The target was a DMP19 family protein from Deinococcus multiflagellatus.

Target sequence: MTITDCPPHEPYEALLDRLLHQLPPTRAAYPAFLDSLSQRDRHLLVLQGLHSQVCNGGFAQWISNRYAVQDGPTVLLALDRMRQQGEPDAAALAVQVDALVRQASQIAGQAEDGDVPDNSLGDLDQLDDRYSALSDEFGLAVQGYLLAWT

Starting minibinder: MSEEKRRNRDLQREIERELREAEREELEEKGISFDEVAEEIDEEEVIDHLDEFESNSIVKLFLKAEDVLDPFDFKFIKAKFLAYLVFELLK

A model of the two together, with the target as the first chain:
Amino acid sequence: MTITDCPPHEPYEALLDRLLHQLPPTRAAYPAFLDSLSQRDRHLLVLQGLHSQVCNGGFAQWISNRYAVQDGPTVLLALDRMRQQGEPDAAALAVQVDALVRQASQIAGQAEDGDVPDNSLGDLDQLDDRYSALSDEFGLAVQGYLLAWT
Amino acid sequence: MSEEKRRNRDLQREIERELREAEREELEEKGISFDEVAEEIDEEEVIDHLDEFESNSIVKLFLKAEDVLDPFDFKFIKAKFLAYLVFELLK
Repeated sequence: MTITDCPPHEPYEALLDRLLHQLPPTRAAYPAFLDSLSQRDRHLLVLQGLHSQVCNGGFAQWISNRYAVQDGPTVLLALDRMRQQGEPDAAALAVQVDALVRQASQIAGQAEDGDVPDNSLGDLDQLDDRYSALSDEFGLAVQGYLLAWT
Repeated sequence: MSEEKRRNRDLQREIERELREAEREELEEKGISFDEVAEEIDEEEVIDHLDEFESNSIVKLFLKAEDVLDPFDFKFIKAKFLAYLVFELLK
């Protein structure tokens, strides 16, 4: 077997796997866990969490799992830092995702315990379509942002 | 939105609604939340009894949703589901 080089994103995946292993067993303990992380690890967790949730089941999934409430403010801070410090293309993606997250969070404010009214699902589907159009590029931009963290 | 994403969303919303309602009922009756139970559960012991609940609607729903749960959610939803089973075993 020859020497196997790690792909450019392997250290990123290892960091994410570690954070997922460290998740507490309950949603009640999650905010304290999030607060205990370094700024970079918080940004990694909430941005990758947003990306994974929306790619899997849309913004409705992100909301129903309470992440709009528990992660939302940190997602916006992370996107703002990514906009200020990222390459121009990454910054532009951060602006677009910021708009989607703010609109999804406004809809989440109408939810009872993460349970979005059925008549709001159409609005969330439109946000999901806009996210899907940029999601691959955003995922790569997030990875680059976090790997370049200084 | 793809049909697969919509199906995942709908399944996850449904299992969350069912577990939340079941938790509310047990909290009202016994004063113990599923979160309090979840930290002490031996998963293997509870899962050994799963076949006793083959007709249970929440069990059927969780098994249908299990393969599509996102890694960011799986730990939390599974923990509540196992707590639900513990309460069902006590009945």

All structures and changes in binding described here were computed, and none was checked by measurement.

The first variant combined Asn8→Ser and Phe72→Ile. The binder's Asn8 had hydrogen-bonded to the backbone of target Asn56, while Phe72 lay against target Leu20, Leu45, Gln48, Gly49, Ser52 and Tyr67. The calculation strongly disfavored the pair. It gave no reliable binding geometry, and neither mutation could be blamed individually.

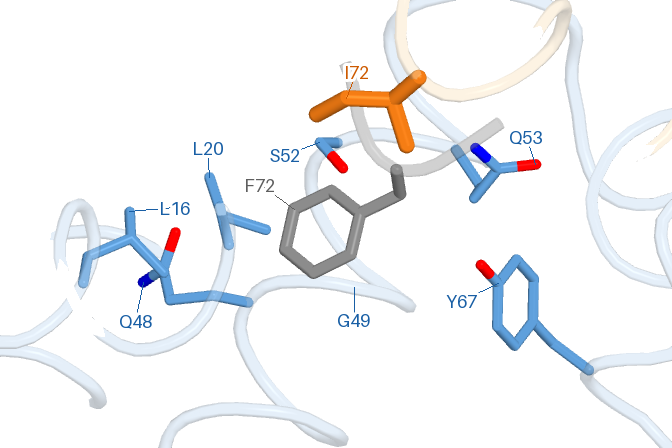
Phe72→Ile near target Leu20, Ser52 and Tyr67, with the old side chain gray, the new one orange and target residues blue. Throughout, dashed lines are the polar contacts of just the one model drawn; the discussion ignores those that don't recur across predictions.

Phe72→Glu, made alone, replaced that same ring beside the target's leucines. This variant was a poorer predicted binder than the parent, still the starting design. Its placement was uncertain, but a carboxylate would probably pay to shed water in such nonpolar surroundings.

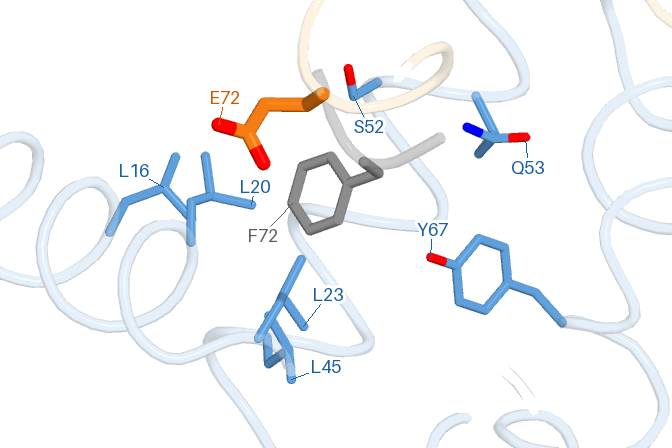
Phe72→Glu, overlaid on the parent's pose, near target Leu20, Leu45 and Tyr67.

Next came Gln12→Leu with Lys75→Val. Gln12 had touched target Gln61 and hydrogen-bonded to Asn65; Lys75 ran along target Leu23, Pro24 and Pro25, bonding to the Leu23 backbone. Predicted affinity was essentially unchanged. Leu12 still met Gln61 and Val75 still met Leu23, so the lost hydrogen bonds were perhaps dispensable, or offset by a new salt bridge from binder Glu16 to target Arg66.

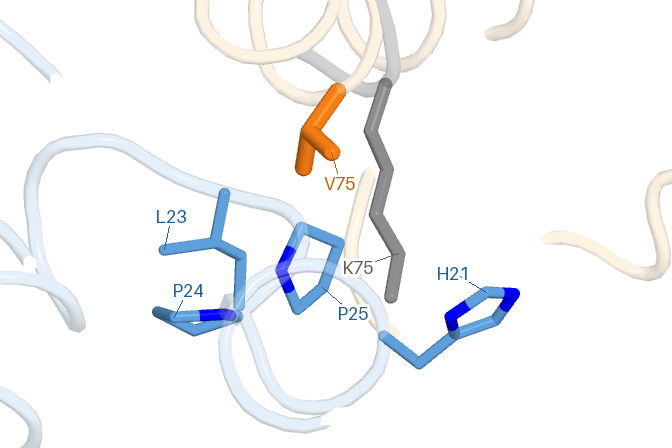
Lys75→Val beside target Leu23, Pro24 and Pro25.

Glu16→Arg reversed the charge of a helix 1 residue that formed a salt bridge with target Arg27. The mutation was expected to reduce affinity. Arg16 found hydrogen bonds to target Asn65 and the Ser64 backbone, but these apparently could not repay turning an attraction to Arg27 into a repulsion.

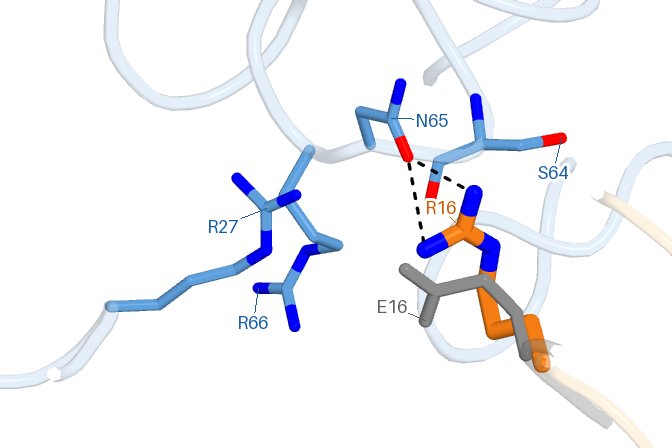
Glu16→Arg among target Arg27, Ser64, Asn65 and Arg66.

Lys75→Arg and Phe76→Gln altered neighbors in helix 5. Lys75 had followed the target loop from Leu23 to Pro25, and Phe76 rested on target Pro24, Pro25, Thr26, Arg27 and Tyr30. The result was a much poorer predicted binder, with no trustworthy pose. Trading a broad aromatic face for a polar amide was a plausible cause, though the arginine may have contributed.

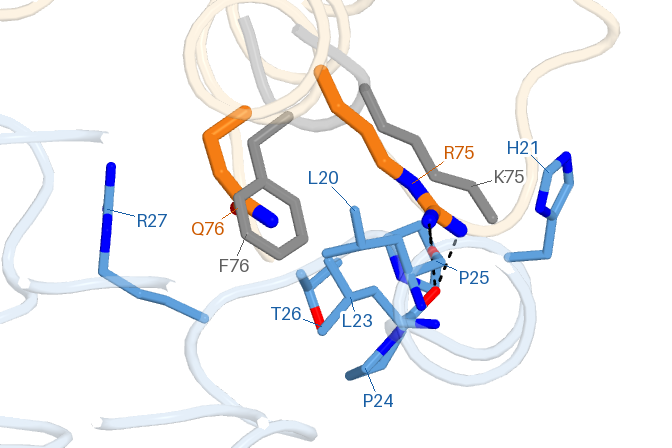
Phe76→Gln and Lys75→Arg along the target stretch from Leu20 to Arg27.

Phe76→Leu, on its own, put a smaller hydrophobic group in place of the ring lying on the target's prolines and Tyr30. It was expected to reduce affinity sharply, and the complex could not be modelled with confidence. Hydrophobicity alone seemed insufficient here: the size and flatness of phenylalanine probably mattered.

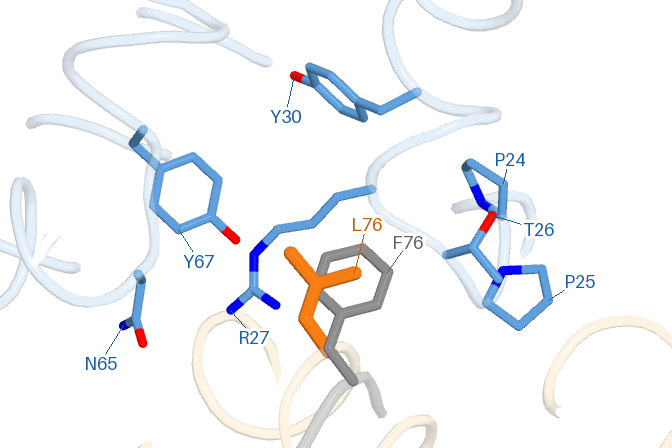
Phe76→Leu near target Pro24, Pro25, Arg27 and Tyr30.

Asp35→Leu was paired with Phe72→Trp. Asp35, in helix 2, had leaned on target Thr26, and Phe72 occupied the site by target Leu20 and Leu45. The calculation disfavored this variant and left its position unresolved. Tryptophan may have been too bulky, but its effect was not separated from that of Leu35.

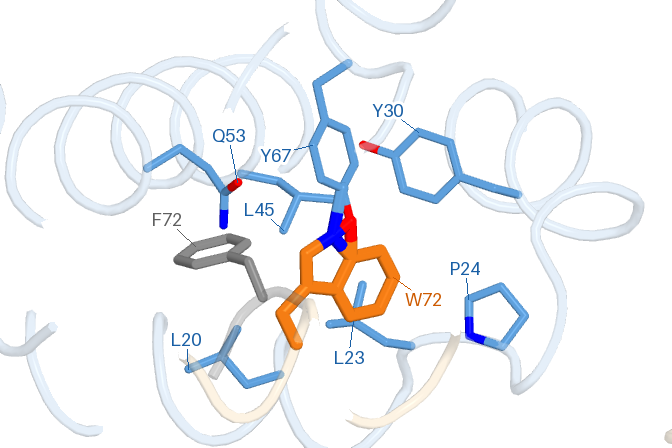
Phe72→Trp near target Leu20, Leu23, Leu45 and Tyr67.

Another variant joined Asn8→Thr to Lys75→Arg, changing the residues that bonded to the target backbone at Asn56 and Leu23, respectively. It was a poorer predicted binder. Thr8 made no lasting contact, while Arg75 touched target Leu23 and hydrogen-bonded to Tyr67. Binder Asp70 also lost its bond to target Gln53, so the cost may have been spread over several polar contacts.

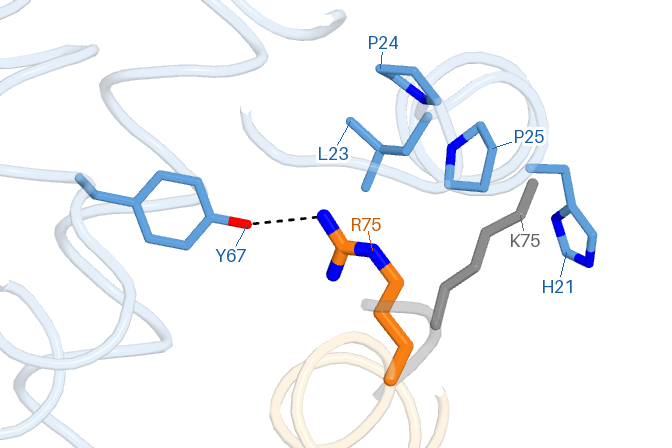
Lys75→Arg near target Leu23, Pro25 and Tyr67.

Ala79→Ser added a hydroxyl to a helix 5 residue that only grazed target Pro25. The mutation was expected to enhance affinity, and this variant became the parent. Ser79 sat against Pro25 and hydrogen-bonded to its backbone, probably suiting an available carbonyl while adding little bulk. Binder Asp70 and Asp73 gained bonds to target Gln61 and Tyr67, respectively, although some helix 1 contacts disappeared, including the Asn8 bond.

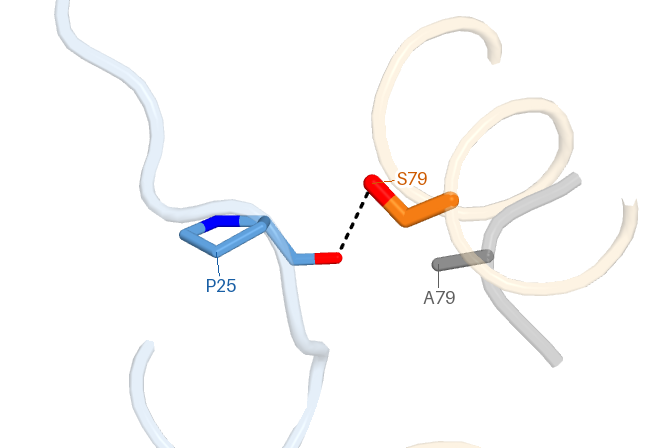
Ala79→Ser beside target Pro25.

Arg20→Glu reversed a charge in helix 1, at a position with no persistent target contact in this parent. The calculation favored it, and it was carried forward. Glu20 made no steady contact either, and the Ser79 hydrogen bond dropped out of this model, so direct contacts did not explain the gain. Longer-range electrostatics may have helped, since Arg20 had been near target Arg66 in the starting design.

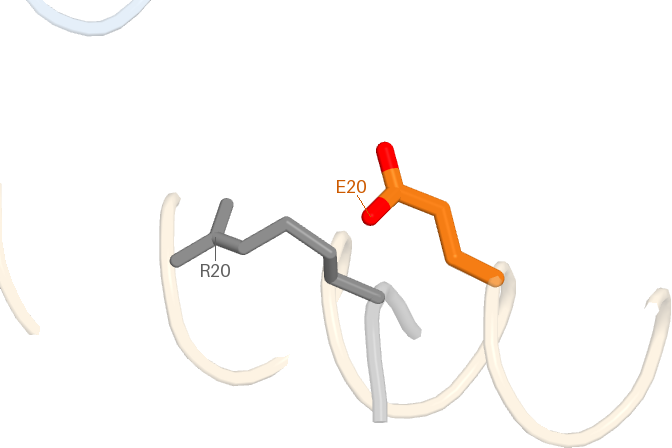
Arg20→Glu, with no target residue close enough to show.

Leu69→Asn and Lys75→Ala came together. Leu69, in a binder loop, had no stable target partner, whereas Lys75 now bonded to the backbones of target His21 and Leu23 and lay against Leu23. A large reduction in affinity was predicted. Asn69 gained a hydrogen bond to target Asn56, but Ala75 scarcely reached Leu23, and binder Asp70 lost its bonds to target Gln53 and Gln61. Either the shortened side chain or a disturbed binder loop could have been responsible.

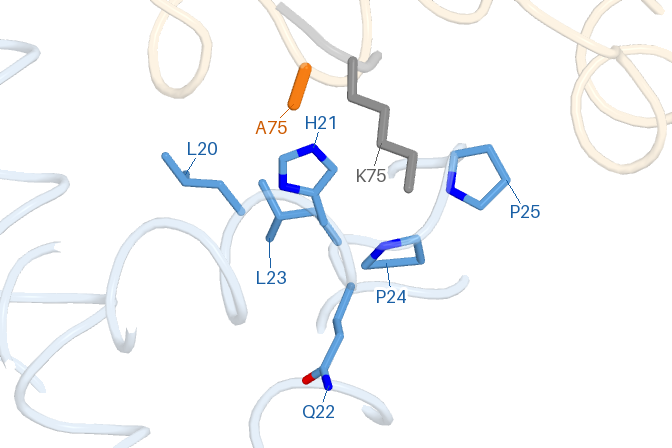
Lys75→Ala beside target His21, Leu23 and Pro25.

In the variant with Val68→Gln and Phe72→Ser, the first mutation changed a residue whose backbone bonded to target Asn56, and the second removed the ring from target Leu20 and Leu45. The pair was heavily disfavored by the calculation. Neither new residue kept a regular target contact. A small polar serine probably left the hydrophobic site unfilled, although Gln68 may have shared the cost.

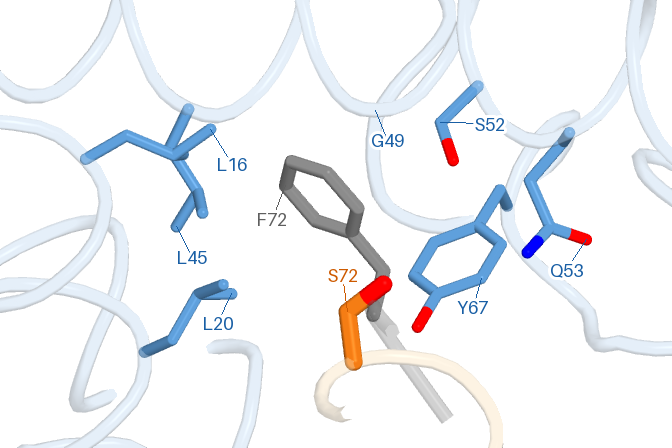
Phe72→Ser near target Leu20, Leu45, Ser52 and Tyr67.

Lys64→Glu switched the charge of a helix 4 residue that had no consistent contact with the target. This made a poorer predicted binder. Glu64 also stayed clear, and only the contact between binder Arg13 and target Ser64 was lost, leaving the outcome largely unexplained.

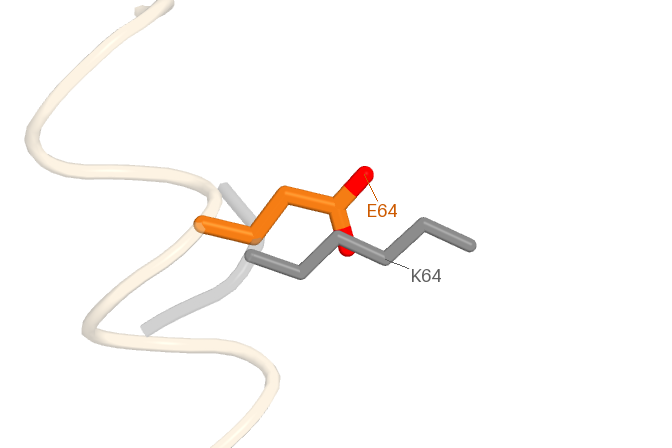
Lys64→Glu, with no target residue near enough to draw.

Glu26→Val was then combined with Phe72→Ile. The binder's Glu26 had no steady target partner, while Phe72 still lay against target Leu20, Leu45, Gln48, Gly49 and Ser52. This variant was a better predicted binder and became the parent. Val26 remained off the interface, Ile72 settled against target Leu20 and Leu23, and binder Arg9 and Gln12 gained hydrogen bonds to the target's Gly57 backbone and Asn65, respectively. A branched hydrocarbon plausibly suited those leucines, but neither mutation was tested alone. Since Ile72 had fared badly alongside Ser8 in the starting design, its value may have depended on the surrounding sequence.

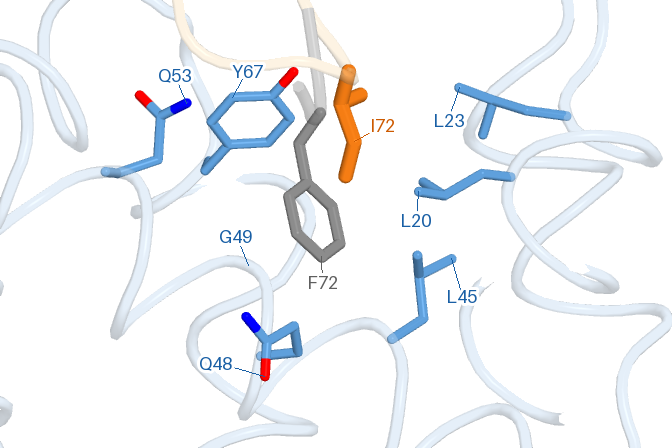
Phe72→Ile near target Leu20, Leu23, Leu45 and Tyr67.

Asp70→Ala removed a loop carboxylate that hydrogen-bonded to target Ser52 and Gln53. Affinity was expected to fall. Ala70 merely brushed those residues, and binder Ile72 lost contact with target Leu20. The aspartate thus seemed both to satisfy a polar patch and to help seat its hydrophobic neighbor.

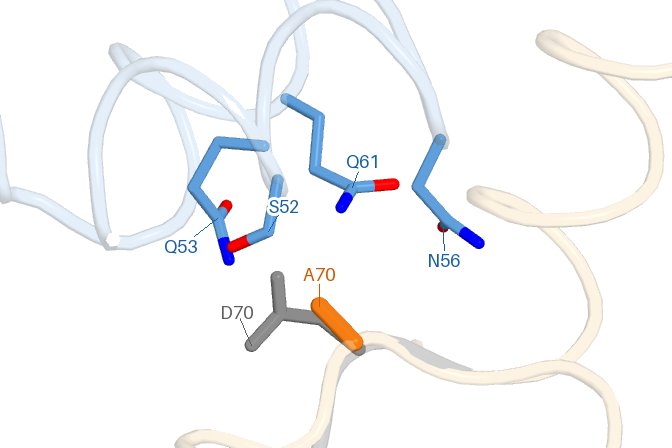
Asp70→Ala near target Ser52, Gln53, Asn56 and Gln61.

Phe87→Met changed a residue farther along helix 5, with no sustained target contact. The calculation neither favored nor disfavored it, and the parent was retained. Met87 also stayed off the target, consistent with one hydrophobic residue replacing another outside the interface.

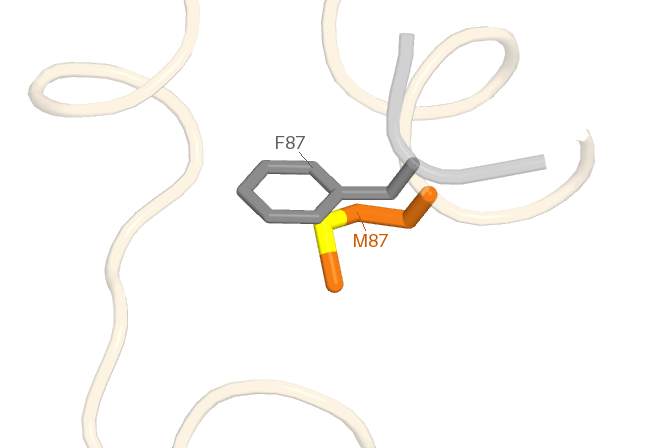
Phe87→Met, with no target residue within drawing range.

The best design overall carried Arg20→Glu, Glu26→Val, Phe72→Ile and Ala79→Ser. It was a much better predicted binder than the start, with a confidently modelled interface.

Final minibinder: MSEEKRRNRDLQREIERELEEAEREVLEEKGISFDEVAEEIDEEEVIDHLDEFESNSIVKLFLKAEDVLDPIDFKFIKSKFLAYLVFELLK

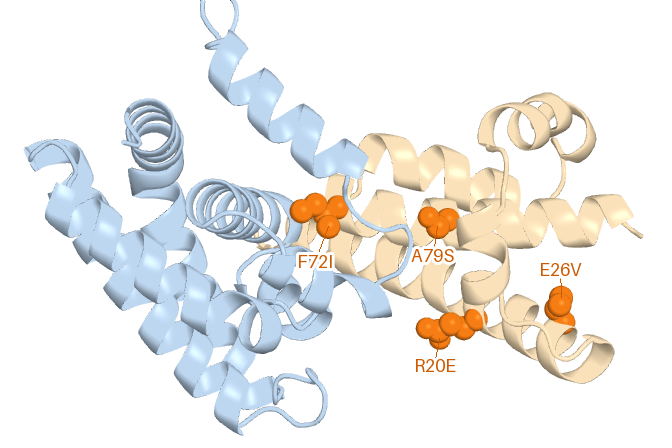
The final complex, with the target pale blue, the binder pale orange and side chains that differ from the start as orange spheres.

For this target, the predictions favored two hydrophobic anchors on the binder. Position 76 did best as phenylalanine, spread over target Pro25, Thr26, Arg27 and Tyr30, and even leucine was a poor substitute. Position 72 suited phenylalanine or, in the later background, isoleucine near target Leu20; variants with glutamate, serine or tryptophan there all lost ground.

Around those anchors, the predictions favored Asp70 bonding to target Ser52 and Gln53, a small hydroxyl at position 79 beside target Pro25, and an acid at position 16 facing target Arg27. Lys75 reached the target backbone around Leu23, and valine there was tolerated in one pairing. The final model also had binder Asp73 bonded to target Arg27, Gln53, Asn65 and Tyr67, and binder Lys5, Asn8 and Arg9 covering target Cys55 to Gly57, though none of these was tested alone. Away from direct contact, Glu20 and Lys64 were preferred for unclear reasons. The clearest things to avoid, by these calculations, were shrinking the ring at 76, placing an acid at 72, stripping the carboxylate from 70 and setting a positive charge opposite target Arg27.